Biochemist: The target is a signal transduction histidine kinase from Bradyrhizobium, or perhaps one domain of it. The binder is an 81-residue minibinder. Here are the two starting sequences.
Target: MLTDEHFFRLQRTTACASDQLPLQASAESLRGFNEEAHEAIDAMAAVVADAQAGLNWVRVEPLALEELREVLDSIVNNGKRAADIVLRLRGFAKEVHKPGGVADH
Starting binder: SKEEKKETAKEFIEVVKEFIKVLREKANTAKDPEERKQYLELIKLLEEILDIAKKLPLTDEFVELYKILIKAFRQIIKALQ

Predicted structure:
């Protein structure tokens, strides 16, 4: 009985430490989240720069179709990067802010 | 507001569709096969942008990005015409 109690308690502690990390947002986990958020902002800023480049290229005569293609390709690549990061952030945020009937208690 | 965010995202999708429409018209009237190929490549990239936009959550950051892209794409569309 005592041996089974200690074994069960050890398994709960191990499972709690590994499974409960999302419920205990550590400084390391928040730092990782903040780093990913920064990368998403950078990807979005790159899309803004791409848009500006596109506006500059449409002023060139004759119309610079190859340069516009490069702008749109860059928007696609930076947009994909931002989307991938945001999907990861939603997974992290879901783990940290698990719905559990949380009120501001 | 949530309604305004949805309307901005809808506006962006409509602007991208208009961009594709204008490019398709240019491709259909292009005399040079290489020029036609360039228009078709632009359409393909815009279709990828459309797919990305449909998957994104409506965060404040993405909505602001849409507003910037709407303005830029409208000017590019105007320049194509």
């Amino acid at each position: 009985m005592l041996t089974d109690e200690h074994f069960f308690r050890l398994q709960r502690t191990t499972a709690c430490a590994s499974d409960q990390l999302p419920l205990q947002a550590s400084a390391e986990s928040l730092r990782g989240f903040n780093e990913e958020a920064h990368e998403a902002i950078d990807a979005m800023a790159a899309v803004v720069a791409d848009a500006q480049a596109g506006l500059n290229w449409v002023r060139v005569e004759p119309l610079a179709l190859e340069e516009l293609r490069e702008v749109l390709d860059s928007i696609v690549n930076n947009g994909k990067r931002a989307a991938d990061i945001v999907l990861r952030l939603r997974g992290f945020a879901k783990e940290v802010h698990k719905p559990g009937g949380v009120a501001d208690h | 507001s949530k309604e305004e965010k949805k309307e901005t995202a809808k506006e962006f999708i409509e602007v991208v569709k208009e961009f594709i429409k204008v490019l398709r018209e240019k491709a259909n009237t292009a005399k040079d096969p290489e020029e036609r190929k360039q228009y078709l490549e632009l359409i393909k990239l815009l279709e990828e942008i459309l797919d990305i936009a449909k998957k994104l959550p409506l965060t404040d950051e993405f909505v602001e990005l849409y507003k910037i892209l709407i303005k830029a794409f409208r000017q590019i569309i105007k320049a194509l015409q």
What does the site look like?

Structural biologist: It is mostly helical. Target residues Met44 to Arg59 and Leu65 to Arg90 supply most of the surface, joined by a loop around Glu61 and Leu63. Much of it is leucine, valine and alanine, with charged residues such as Arg69, Lys80 and Arg90 among them. Both the structures and the binding outcomes we discuss are computed estimates; nothing here has been measured.

Biochemist: Take E41D with L42V, both on binder helix 2. Glu41 touches target Arg69, and Leu42 touches target Leu68, Arg69 and Leu72. How does the mutant fare?

Structural biologist: It is predicted to be strongly harmful, so the working design stays. Asp41 hardly reaches Arg69, and Val42 loses Leu68. Both new side chains are shorter, which may leave the surface less well filled.

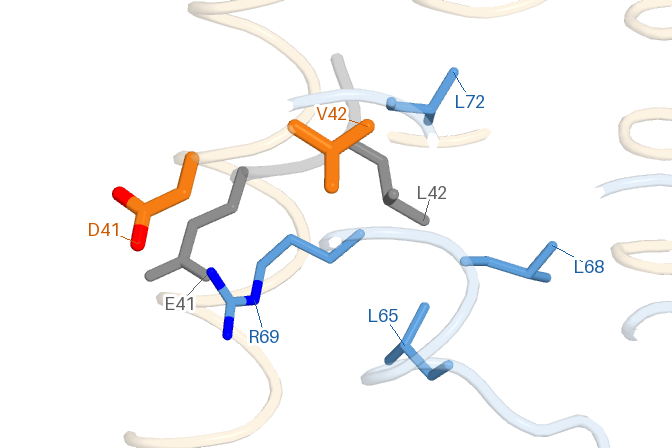
Close-up of L42V and E41D, with old side chains gray, new ones orange and target residues, including Leu68, Arg69 and Leu72, blue. Here and below, any dashes link polar atoms that lie close in one sampled model; only those that persist from model to model count as bonds in the text.

Biochemist: Next, F62W in the loop and L65F on helix 3. Phe62 sits against target Met44, Ala82 and Val86; Leu65 sits against Met44 and Val47.

Structural biologist: The modelled interface deteriorates, and the working design is kept. Trp62 loses Val86, Phe65 trades Val47 for Val48, and binder Glu61 lets go of Met44. The larger aromatics may simply fit poorly here.

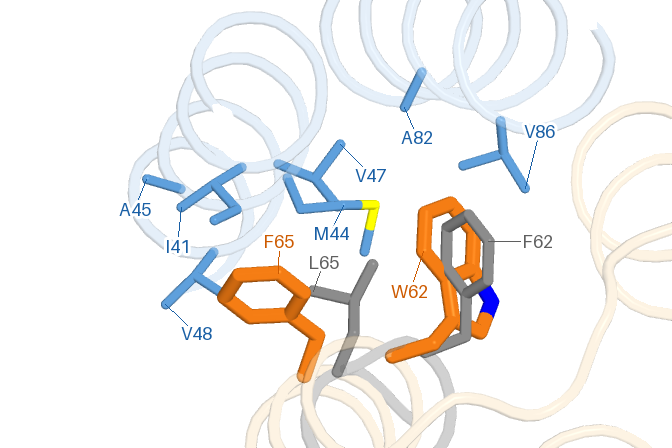
Close-up of F62W and L65F near target residues Met44, Val47, Val48 and Val86.

Biochemist: What about Q38M and L46F on helix 2? Gln38 touches target Leu65, and Leu46 touches Leu72.

Structural biologist: This pair is expected to reduce affinity, so it is dropped. Met38 moves to Arg69 and Phe46 adds Val76, but binder Glu41 and Leu45 both lose Arg69, and Leu45 also loses Leu72. The bulkier ring at 46 may disturb its neighbours, though the pair can't be separated.

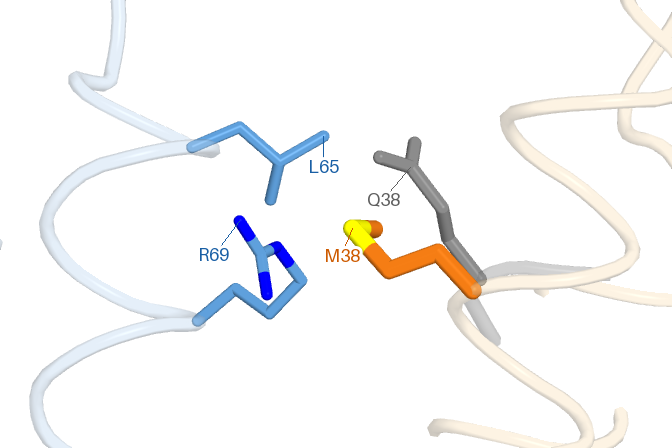
Close-up of Q38M, with the old binder laid onto the new pose, near target residues Leu65 and Arg69.

Biochemist: Now three helix 2 substitutions: Y39V, L42F and E48R. Tyr39 touches target Leu65, Leu42 covers Leu68, Arg69 and Leu72, and Glu48 touches Val76 and forms a salt bridge with Lys80.

Structural biologist: A large loss is predicted, and the working design is unchanged. The new side chains can't be placed reliably, so contacts say little. One plausible factor is Arg48, which would put a positive charge near positive Lys80.

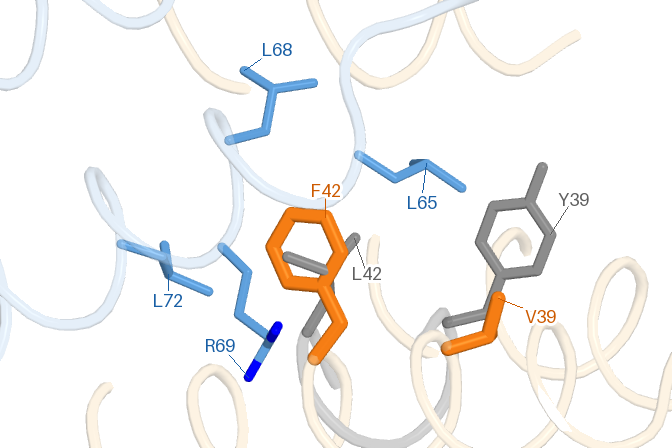
Close-up of L42F and Y39V near target residues Leu65, Leu68, Arg69 and Leu72.

Biochemist: And L46H, E48K and I52V, on the same helix? Leu46 touches target Leu72, Glu48 pairs with Lys80, and Ile52 lies on Val76, Gly79 and Lys80.

Structural biologist: The mutant is expected to bind far more weakly and is set aside. Again the model is unsure where the new side chains go. Lys48 would face Lys80 with like charge, which may contribute, but the three substitutions were made together.

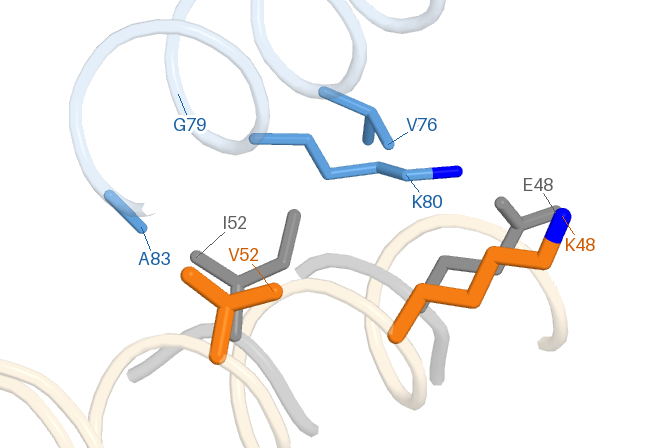
Close-up of I52V and E48K near target residues Val76, Gly79, Lys80 and Ala83.

Biochemist: Consider L42K on helix 2 with A72T and I76S on helix 3. Leu42 touches target Leu68, Arg69 and Leu72; Ala72 touches Ala51 and Leu55; Ile76 touches Val58.

Structural biologist: Strongly harmful, by prediction, so nothing carries forward. No trustworthy contacts emerge for the new residues. All three are more polar than what they replace, a likely poor match for a largely nonpolar surface.

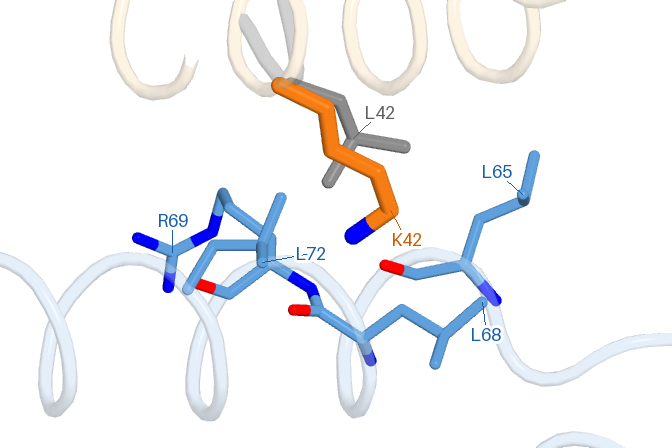
Close-up of L42K, laid onto the earlier design's pose, near target residues Leu65, Leu68, Arg69 and Leu72.

Biochemist: Y39F and L45F keep things nonpolar. Tyr39 touches target Leu65, while Leu45 touches Arg69, Leu72, Asp73 and Val76.

Structural biologist: Even so, the modelled interface deteriorates badly, and the working design stands. Both phenylalanines touch exactly the same target residues as before, so the contacts don't explain the drop.

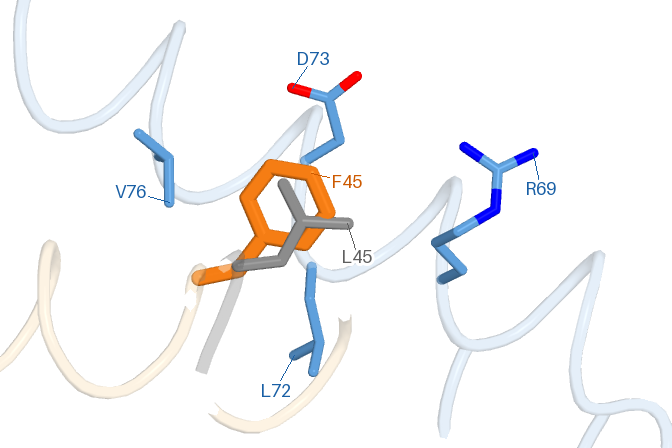
Close-up of L45F near target residues Arg69, Leu72, Asp73 and Val76.

Biochemist: Then L42S with L46F. The old leucines cover target Leu68, Arg69 and Leu72 between them.

Structural biologist: Affinity is expected to fall sharply; the mutant is rejected. Neither new side chain has a dependable position. Serine is small and polar, so it probably covers those leucines less well, but Phe46 may share the blame.

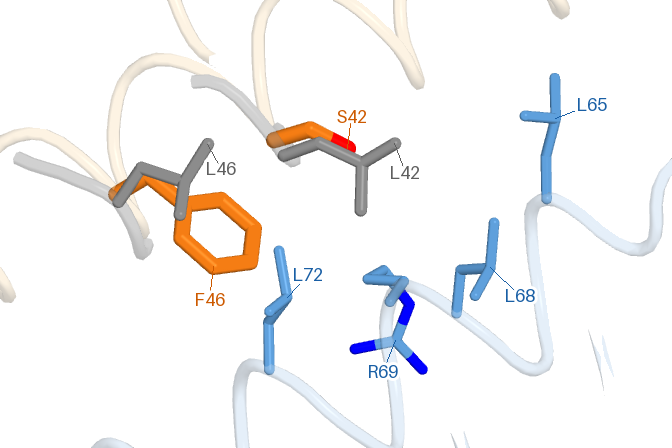
Close-up of L42S and L46F, laid onto the earlier design's pose, near target residues Leu65, Leu68, Arg69 and Leu72.

Biochemist: How about F62L in the loop and L80A near the end of helix 3? Phe62 touches target Met44, Ala82 and Val86, and Leu80 touches Leu63.

Structural biologist: The prediction is a severe loss, so both are discarded. Leu62 holds no lasting contact, and Ala80 scarcely meets Leu63. Binder Pro57 gains Leu87, but apparently that is too little. The smaller side chains may bury less surface.

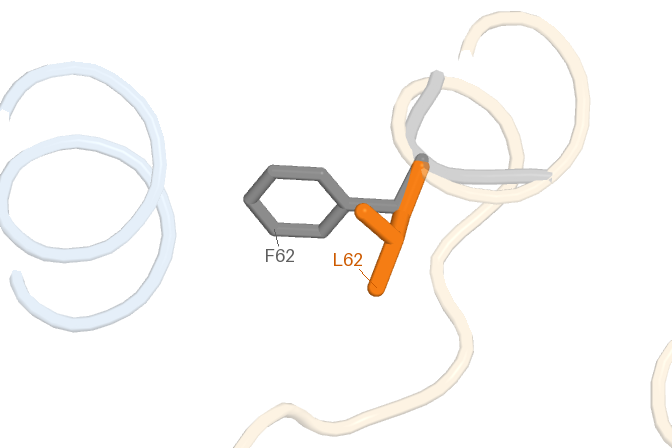
Close-up of F62L, with the old binder laid onto the new pose and no target residue close enough to be drawn.

Biochemist: On helix 3, F73R and I76V. Phe73 touches target Leu72 and Ile75, and Ile76 touches Val58.

Structural biologist: It is predicted to be very harmful, leaving the working design as it was. The new contacts are too uncertain to read. A charged arginine facing leucine and isoleucine is a reasonable suspect, though not an isolated one.

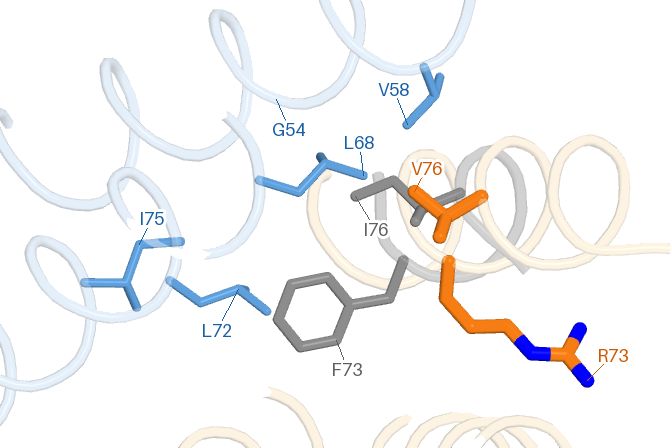
Close-up of I76V and F73R near target residues Val58, Leu68, Leu72 and Ile75.

Biochemist: Now F62P in the loop and A79R on helix 3. Phe62 has the contacts we described, and Ala79 touches target Val58.

Structural biologist: This one is predicted to be helpful, and it becomes the working design. The Arg79 side chain hydrogen-bonds to the backbone of target Val58 and Val60, forms a salt bridge with Glu61, and touches Val58 and Leu63. Pro62 makes no steady contact, and binder Pro57 and Glu61 lose Arg90 and Met44. The new polar and charged contacts may outweigh those losses.

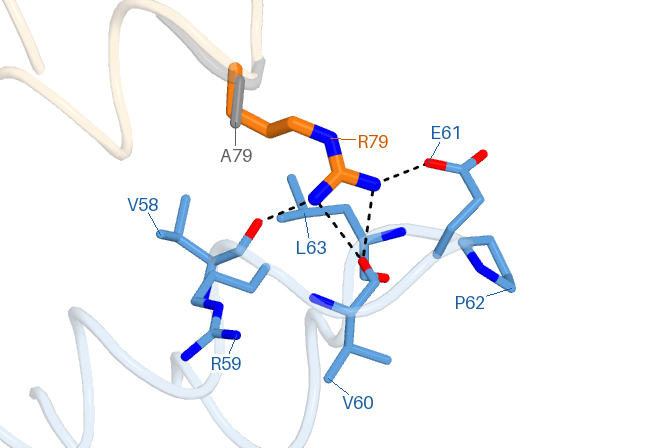
Close-up of A79R, with the old binder laid onto the new pose, near target residues Val58, Val60, Glu61 and Leu63.

Biochemist: From there, L56I and T59E, both in the loop. Leu56 touches target Ala83, Val86 and Leu87; Thr59 touches Arg90.

Structural biologist: The modelled interface improves again, and both substitutions are carried forward. Ile56 keeps only Ala83, but Glu59 forms a salt bridge with Arg90. Binder Asp60 also pairs with Arg90 and touches Val86, while Pro57 gains Leu87. Negative charge near Arg90 is a likely benefit.

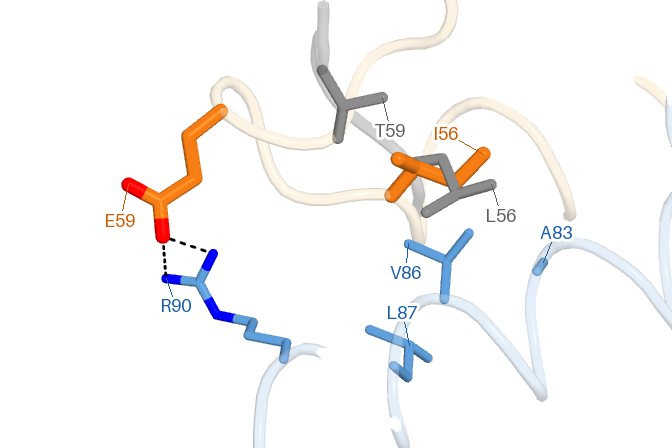
Close-up of L56I and T59E near target residues Ala83, Val86, Leu87 and Arg90.

Biochemist: Back to helix 2 with Y39A, L42A and L46F. Tyr39 touches target Leu65, Leu42 touches Leu68, Arg69 and Leu72, and Leu46 touches Leu72.

Structural biologist: A large drop in affinity is expected, so the working design is retained. The model doesn't settle the new side chains. Two alanines probably cover less of the surface, but the contacts can't confirm it.

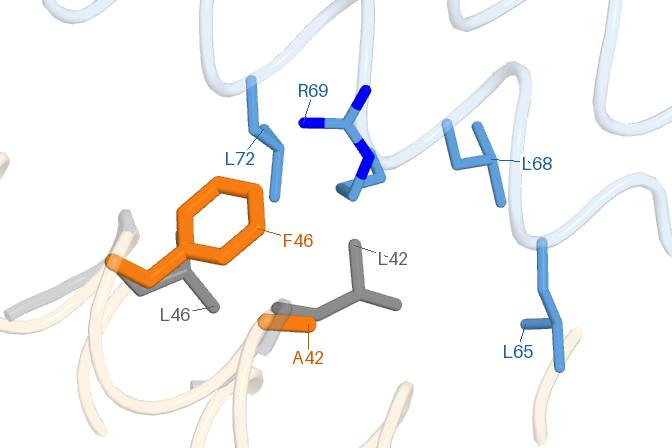
Close-up of L42A and L46F, laid onto the earlier design's pose, near target residues Leu65, Leu68, Arg69 and Leu72.

Biochemist: Next, D60W in the loop, with L65A and A72L on helix 3. Asp60 touches target Val86 and pairs with Arg90, Leu65 touches Met44 and Val47, and Ala72 touches Ala51 and Leu55.

Structural biologist: The set is expected to enhance affinity, and all three are adopted. Trp60 gives up the salt bridge but touches Val86 and Leu89. Leu72 adds Gly54, and binder Ile68 gains Ala51, Gln52 and Leu55. Ala65 makes only slight contact. The added nonpolar contact may pay for what is lost, including Glu59's hold on Arg90.

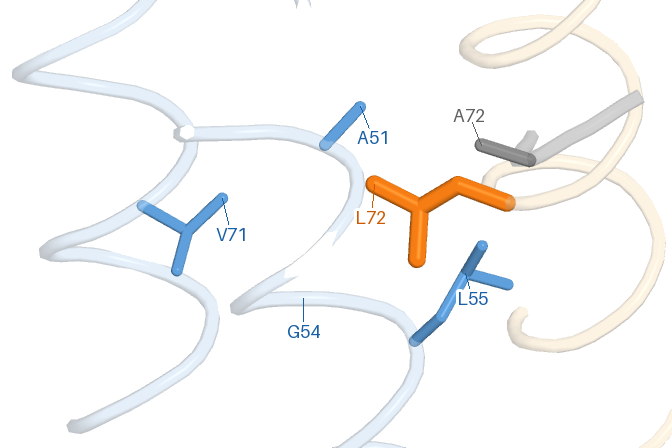
Close-up of A72L near target residues Ala51, Gly54 and Leu55.

Biochemist: Try Q38R and L46V on helix 2, with I76V on helix 3. Gln38 touches target Leu65, Leu46 touches Leu72, and Ile76 now touches Val58 and Leu68.

Structural biologist: It is predicted to be harmless but no gain, so the working design doesn't change. Arg38 finds no steady partner, Val46 just grazes Leu72, and Val76 keeps only Leu68. Elsewhere, Trp60 gains Phe33 and Glu41 moves away from like-charged Glu66. Gains and losses may roughly cancel.

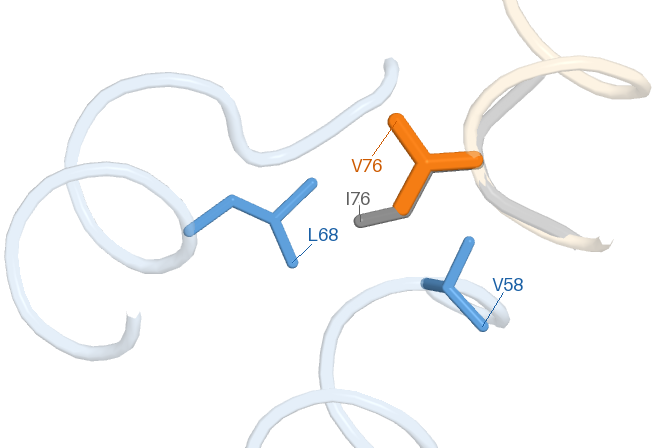
Close-up of I76V near target residues Val58 and Leu68.

Biochemist: What of E48F on helix 2 and K71M on helix 3? Glu48 touches target Val76 and pairs with Lys80; Lys71 touches Leu55.

Structural biologist: Predicted affinity is essentially unchanged, and neither is carried forward. Phe48 keeps Val76 but loses the salt bridge, while Met71 still touches Leu55. Nonpolar contact may make up for the lost charge pair.

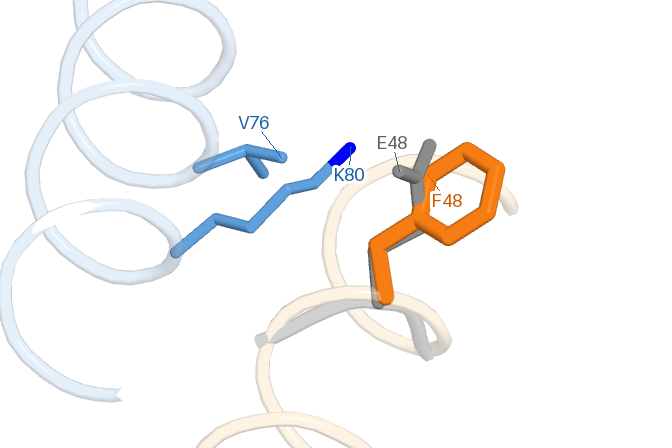
Close-up of E48F near target residues Val76 and Lys80.

Biochemist: And K55R, Q75L and R79H? Lys55, on helix 2, only brushes target Leu87. On helix 3, Gln75 touches Val58, and Arg79 has the bonds to Val58, Val60 and Glu61.

Structural biologist: The modelled interface neither improves nor deteriorates noticeably, so the working design remains. Arg55 gains a salt bridge with Asp84, and Leu75 keeps Val58. His79 keeps a hydrogen bond to Glu61 but loses those to the backbone. The new charge pair may offset that.

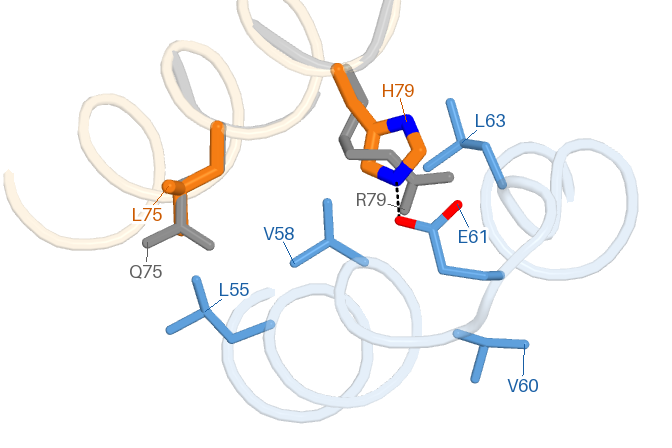
Close-up of R79H and Q75L, with the old binder laid onto the new pose, near target residues Val58, Val60, Glu61 and Leu63.

Biochemist: So which design ends up best?

Structural biologist: The one carrying F62P, A79R, L56I, T59E, D60W, L65A and A72L. Its predicted affinity is far better than the starting design's, and its modelled interface is confident.
Final binder: SKEEKKETAKEFIEVVKEFIKVLREKANTAKDPEERKQYLELIKLLEEILDIAKKIPLEWEPVEAYKILIKLFRQIIKRLQ

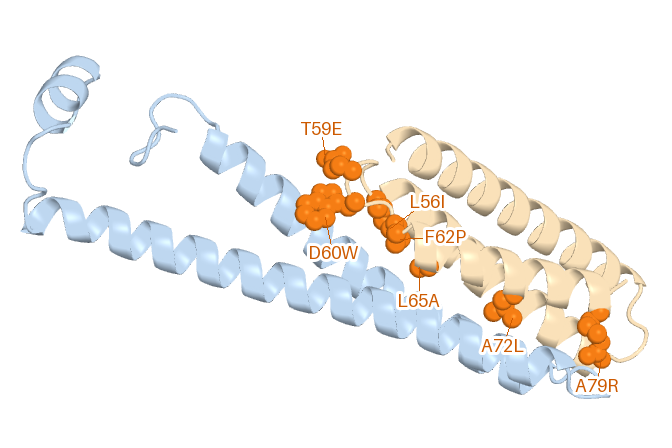
The whole final complex, with the target pale blue, the binder pale orange and the side chains that differ from the start shown as orange spheres.

Biochemist: What does this target want from a binder?

Structural biologist: The predictions favor a nonpolar helix 2 face: Leu42, Leu45, Leu46, Ile49 and Ile52 against target Leu68 to Lys80. Every replacement tried at 42, whether smaller, larger or polar, came in a strongly harmful set, so leucine looks safest, though it was never tested alone. At 46, valine is tolerated in one set, while phenylalanine and histidine appear only in harmful ones.

Biochemist: And the charges?

Structural biologist: Near target Lys80, position 48 does best with glutamate, or perhaps phenylalanine; avoid lysine and arginine. Near target Glu61, arginine at 79 looks useful, and histidine seems tolerable. Acidic residues near Arg90 may help, but Trp60 shows that nonpolar contact can stand in for one.

Biochemist: What about the rest of helix 3?

Structural biologist: Leucine at 72 suits target Ala51, Gly54 and Leu55, and keeping Phe73 and Leu80 nonpolar looks prudent. Bulk isn't always better: at 65, alanine sits in a helpful set and phenylalanine in a harmful one. At 62, proline is favored over the tryptophan and leucine sets. Since these substitutions were made in groups, each lesson is a lead to test singly.